Scientist: A tyrosine on one of the target's strands stands out, with the binder's second helix lying across its ring. The target is a DUF922 domain-containing protein from Amylibacter sp. SFDW26, possibly just one domain of it.

Target sequence: MKWVGLKFAKALRIPALILGLTSTAYAQDIPLMQENWLRYKVNGTDIPGLKHSISIRGPDGFWAFTEWRLRATELCFVTVTVNYYIPEIRDRSAVPANVLVKWDRMIENLITHEKKHGQNGFEAAKEVMANKCENAVEITKRWAEKDRLLDQKTRHGVLDGVFLE

Starting binder: MALTLEELKNATPPSKDGGMFLFLPSRDEDGNKIKDIVALNPDPPPDFEGLTEEEKRERFERLVKWMLKVDKENEEE

Folding the sequences together gives this model.
């Protein structure tokens, strides 16, 4: 069993105590974050066709959607789960290379924009945890409002480069 | 990880500010009490503030159904 040798090496090395203290303090101050990437398929061979497919197949008029969910135990161990829903071209071989360049640039910018939503969920979890899970409803509402304001400020990501032209 | 339809049916109604908050008392797989708080990315459509509470709920239900469909498609790959 390969584990047995590691056990004695770790137990006898006093430097692990110092690292253990720093790691433990850091882990207690930060919620766990899980990020999941989901794709919805779109069709089209040019920019107008791809935009039309997004409007039909996308989430209620948006090009992407980010959901975050906080989970807190009675001891206030907080986990945030973030689900990103991003468009993906079903058949890239049917799309001219010049269109794919624009698509891939838009997708890169879209992912960067949606990660800002995920970061808001993480910040909400940090504040809930820092407040010992008290006022979690009010804290979460404040961060969700910041999440909503992000899209107002960026015109739903357009100012972050989320466009096809 | 996305909301289920059962969670939607038990959810708190949409807020006046356009955000969606779900406060689901639940238990982990060991039976310990947990608190689930879900916030959807609240990108209100044009005229969201003009929607009735029922129209807001219907929009929320469409988004959850859409997420469940996409989740299933990703699991089949």

Colleague: That is Tyr85. Nearby, the binder's third strand pairs with the target strand running from Trp68 to Ala72. All structures and binding outcomes here are computer predictions, not measurements.

Scientist: Mutated positions are always the binder's, and the residues they touch are the target's. Each candidate faces the reference, the best design so far. Asp71 packs against and hydrogen-bonds to Tyr85, while Glu77 forms a salt bridge with Lys41. With D71L and E77D, does the binder hold on any differently?

Colleague: Not really; predicted binding is about the same. Leu71 touches Leu38 and Tyr85 without the hydrogen bond, and Asp77 has no lasting partner. New packing may offset the lost polar contacts.

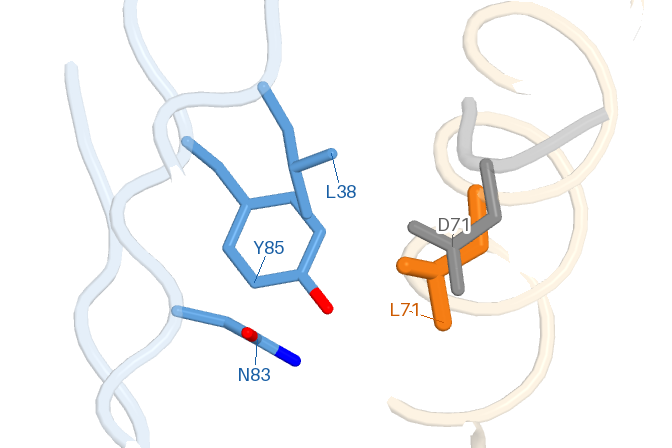
D71L beside target Leu38, Asn83 and Tyr85, with the old side chain gray, the new one orange and target residues blue. Only one of the repeated predictions is pictured each time, with dashes for its possible hydrogen bonds; the text counts only contacts that most of the models share.

Scientist: Asp43 touches Phe62, hydrogen-bonds to His156 and sits against the like-charged Asp151. Is D43E a good or bad idea?

Colleague: Neither; modelled binding holds steady. Glu43 keeps Phe62 and His156 and leaves Asp151, so that repulsion probably costs little.

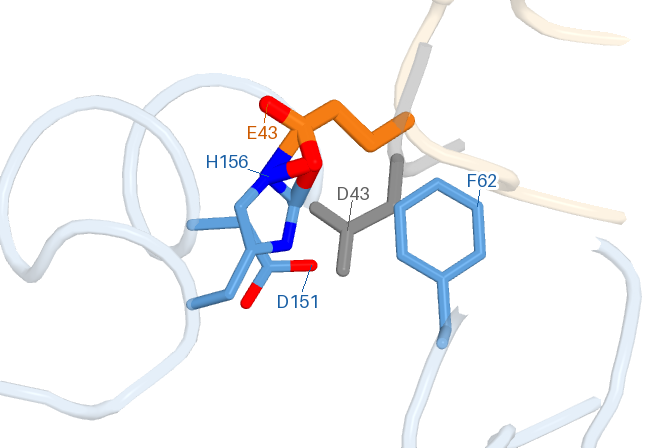
D43E with target Phe62, Asp151 and His156.

Scientist: Leu24 only grazes Arg69, and Leu63 grazes Pro59. Are L24Y and L63M likely to strengthen binding?

Colleague: No, the prediction is neutral. Tyr24 finds no steady partner, while Met63 reaches Pro59, Asp60 and Phe65. Polar contacts to target Arg69 and Arg148 disappear elsewhere, perhaps cancelling any gain.

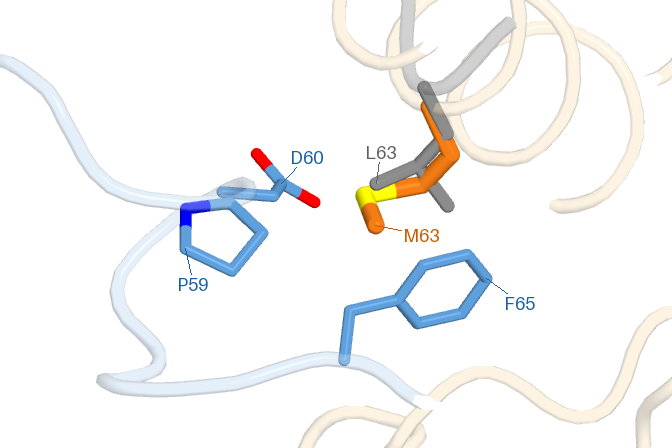
L63M with target Pro59, Asp60 and Phe65.

Scientist: Glu7, in the first helix, forms a salt bridge with Arg69. Is E7I tolerated without loss of affinity?

Colleague: Yes, predicted affinity is essentially unchanged. Ile7 makes no lasting contact, and the binder's Asp36 also loses its bridge to Arg69, so those charge pairs seem dispensable.

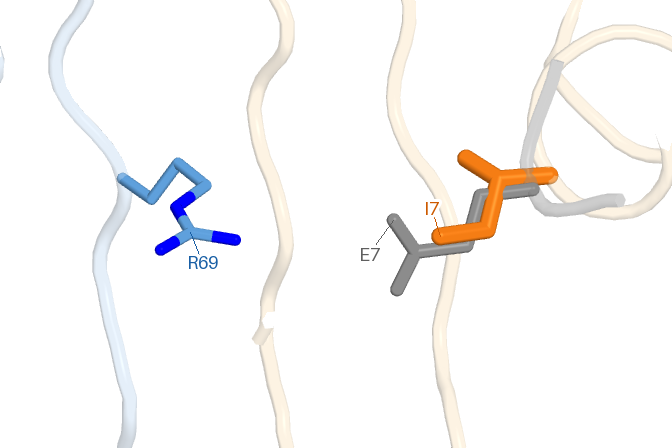
E7I with target Arg69.

Scientist: Pro42, in a loop, has no steady contact. Trp66, in the second helix, packs against Tyr40, Gly58, Pro59 and Tyr85 and hydrogen-bonds to the backbone of Arg57 and Gly58. Would P42I with W66N be stronger or weaker?

Colleague: Far weaker, by prediction. No reliable bound arrangement emerges. Asparagine cannot cover the same surface as tryptophan, though this pair cannot apportion the blame.

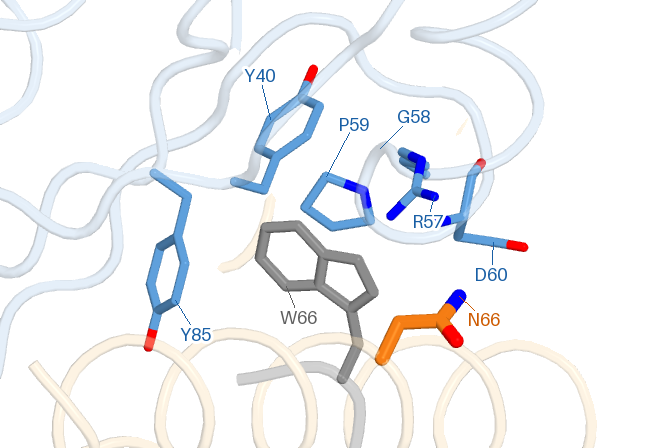
W66N with target Tyr40, Arg57, Gly58, Pro59, Asp60 and Tyr85.

Scientist: Should I worry about W66I alone, replacing that same ring between Tyr40 and Pro59?

Colleague: Yes, binding is predicted to worsen sharply, and the binder's placement is uncertain. Isoleucine is hydrophobic, but presumably misses both the broad ring and its hydrogen-bond donor.

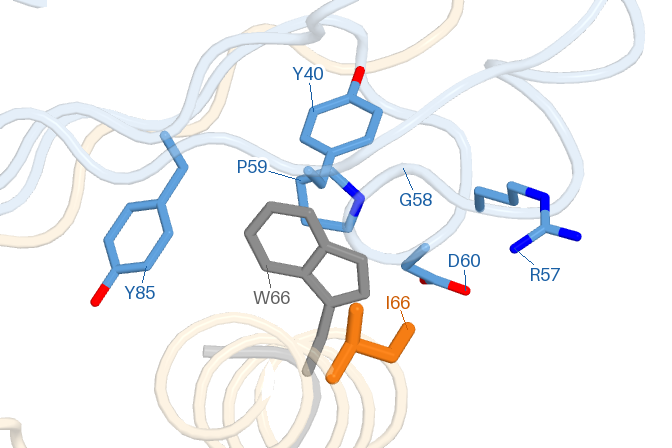
W66I with target Tyr40, Arg57, Gly58, Pro59, Asp60 and Tyr85.

Scientist: Leu40, on the third strand, rests on Phe65 and Glu67. Asn74, on the second helix, touches Leu38 and hydrogen-bonds to the Arg39 backbone. Do L40A and N74K change the hold?

Colleague: Yes, the modelled hold weakens, with no dependable docking geometry. Alanine may leave a gap, or lysine may forfeit the hydrogen bond; either could be responsible.

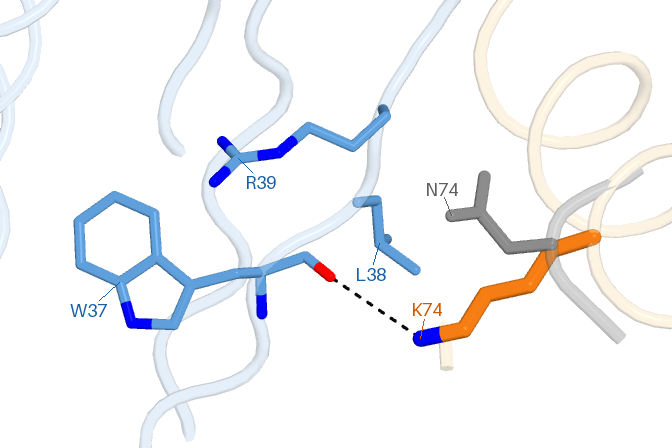
N74K with target Trp37, Leu38 and Arg39.

Scientist: What about W66M, where tryptophan lies against Tyr40, Pro59 and Tyr85? Good idea or bad?

Colleague: Computed binding drops steeply, and the complex cannot be placed with confidence. Methionine's length and flexibility apparently cannot replace a flat ring that donates a hydrogen bond.

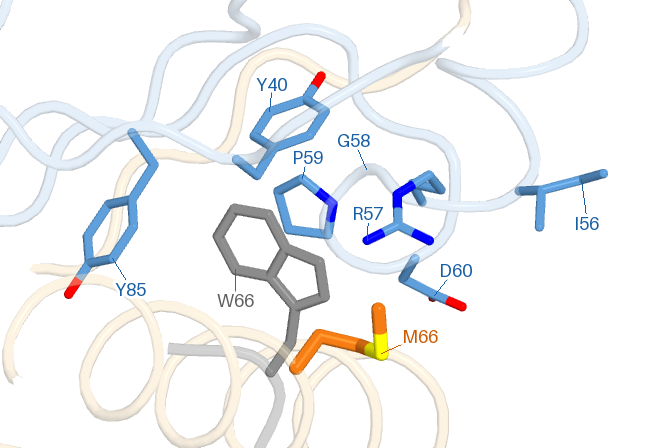
W66M with target Tyr40, Arg57, Gly58, Pro59 and Tyr85.

Scientist: Val70, a helical turn further on, touches Tyr40 and Tyr85. Is V70F likely to strengthen binding?

Colleague: No, it is predicted to be neutral. Phe70 adds Leu38 and Arg39, but binder loops lose contacts with target Arg148 and Asp151. The ring seems to fit without a net benefit.

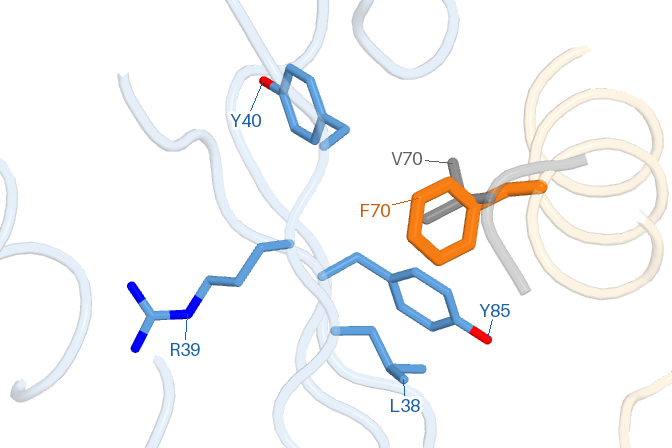
V70F with target Leu38, Arg39, Tyr40 and Tyr85.

Scientist: Ile34, on the third strand, lies against Arg71 and Thr73. Is I34G tolerated?

Colleague: Yes, expected affinity stays about level. Gly34 merely brushes Ala72 and Thr73, suggesting that this side chain contributes little.

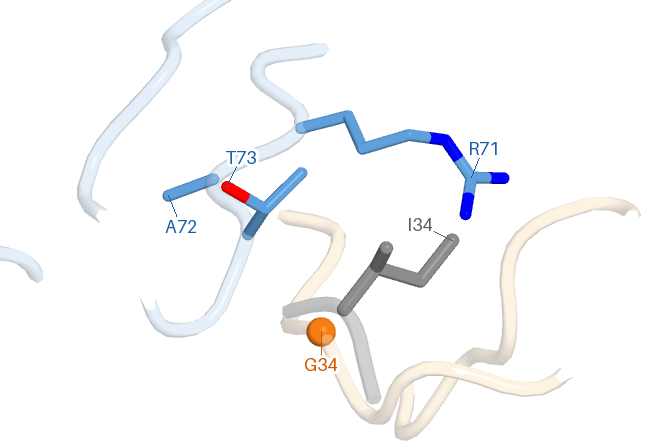
I34G with target Arg71, Ala72 and Thr73.

Scientist: Take L63N with V70W, where leucine skims Pro59 and valine meets Tyr40 and Tyr85. Stronger or weaker?

Colleague: Much weaker in the prediction, with no trustworthy binding mode. Tryptophan might overfill a space that accepts phenylalanine, or polar Asn63 might unsettle the helix. Neither is isolated.

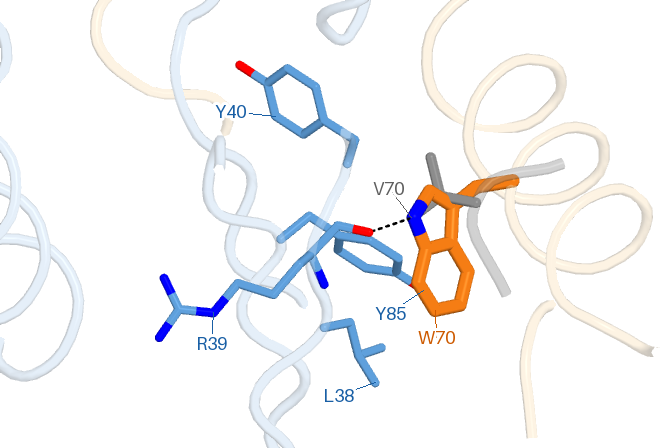
V70W with target Leu38, Arg39, Tyr40 and Tyr85.

Scientist: Ile34 touches Arg71 and Thr73, and Ala39 packs against Trp68 while pairing with its backbone. Should I worry about I34V with A39R?

Colleague: No, predicted binding improves greatly, and this becomes the reference. Val34 retains only Arg71. Arg39 keeps both interactions with Trp68, reaches Ala144 and forms a salt bridge with Asp147. Arginine plausibly suits this spot because its stem can lie on the ring while its tip reaches the acid. Still, the mutations arrive together and other contacts shift, so the gain belongs to the pair.

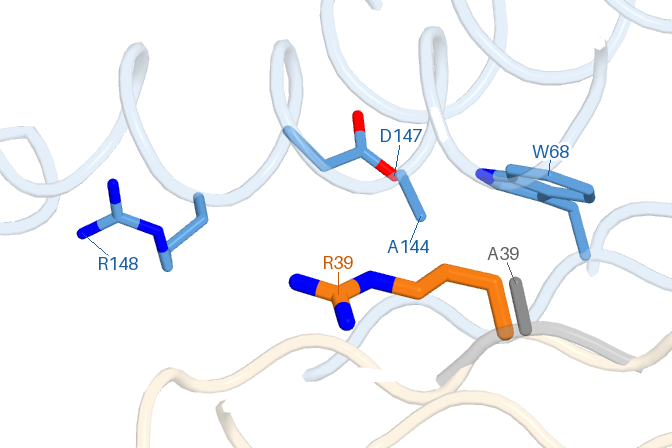
A39R with target Trp68, Ala144, Asp147 and Arg148.

Scientist: In this reference, Trp66 still packs on Tyr40, Gly58, Pro59 and Tyr85 and bonds to the Arg57 and Gly58 backbone. Does W66F change the hold?

Colleague: Yes, it is predicted to loosen greatly. Phe66 touches the same residues but has no ring NH to donate. That points to the hydrogen bonding as important, though the smaller ring may matter too.

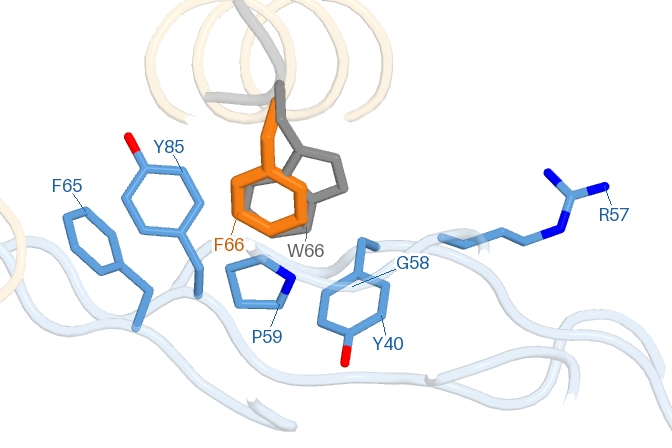
W66F with target Tyr40, Arg57, Gly58, Pro59, Phe65 and Tyr85.

Scientist: Asp71 still touches and hydrogen-bonds to Tyr85. D71N: good idea or bad?

Colleague: Predicted affinity rises, so this is the new reference. Asn71 keeps the hydrogen bond and packs against Leu38. A neutral amide probably sits more comfortably beside leucine than a charge does, while preserving the bond that Leu71 gives up.

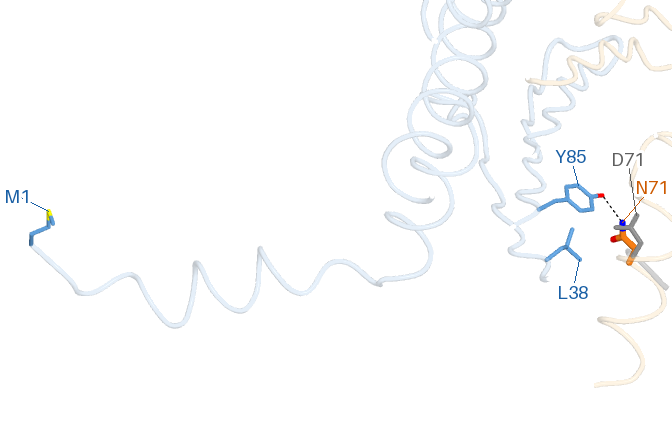
D71N with target Leu38 and Tyr85.

Scientist: Val38, on the third strand, rests on Glu67 and Arg69. Trp66 keeps its packing and its bond to the Arg57 backbone. Is V38I with W66F likely to strengthen binding?

Colleague: No, modelled binding is far weaker. Ile38 keeps valine's partners, while Phe66 again packs without hydrogen bonding. The earlier result for W66F alone suggests it is enough to explain the drop.

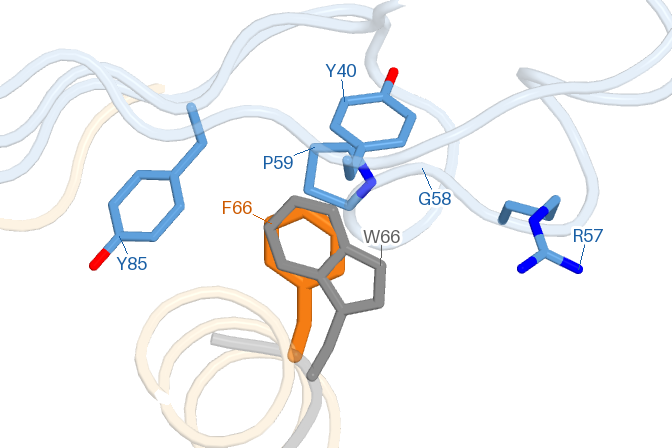
W66F with target Tyr40, Arg57, Gly58, Pro59 and Tyr85.

Scientist: Ile37 pairs with the Leu70 backbone and packs against Ala136, Val137 and Thr140 on a target helix. The binder's Val70 touches Tyr40 and Tyr85. Are I37F and V70L tolerated?

Colleague: No, predicted affinity falls. Phe37 adds packing on target Leu70, and the binder's Leu70 adds Leu38 and Arg39, while binder Met1 and Met20 lose contacts. Crowding is possible, but the contacts give no clear explanation.

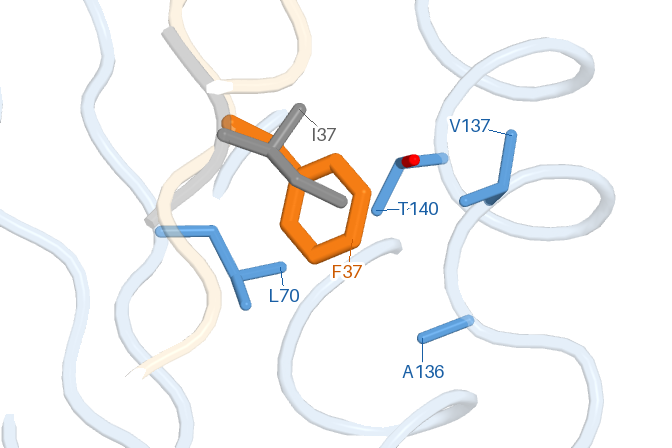
I37F with target Leu70, Ala136, Val137 and Thr140.

Scientist: Which design comes out best overall?

Colleague: The one carrying I34V, A39R and D71N. Its predicted binding is far better than the start's, and its interface is modelled with confidence.

Final binder: MALTLEELKNATPPSKDGGMFLFLPSRDEDGNKVKDIVRLNPDPPPDFEGLTEEEKRERFERLVKWMLKVNKENEEE

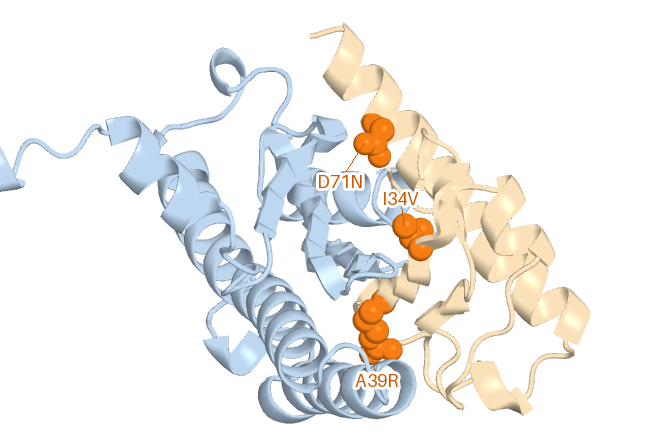
The whole final complex, with the target pale blue, the binder pale orange and side chains that differ from the start as orange spheres.

Scientist: So what does this target want from a binder?

Colleague: The predictions favor a strand whose positions 35, 37, 39 and 41 pair with the target's backbone, and a helix covering target Tyr40 and Tyr85. On the binder, they favor tryptophan at 66, for broad packing and a hydrogen bond to the target loop, and a neutral amide at 71. Arginine at 39, reaching over target Trp68 to Asp147, is favored together with Val34.

Binder positions 7, 34 and 43 accept the changes tried, and 70 takes valine or phenylalanine. Keeping Ile37, Leu40, Leu63 and Asn74 is prudent, although the losses there come only from paired mutations. Above all, the predictions argue against replacing Trp66, or assuming that a bulkier side chain with more contacts will bind better.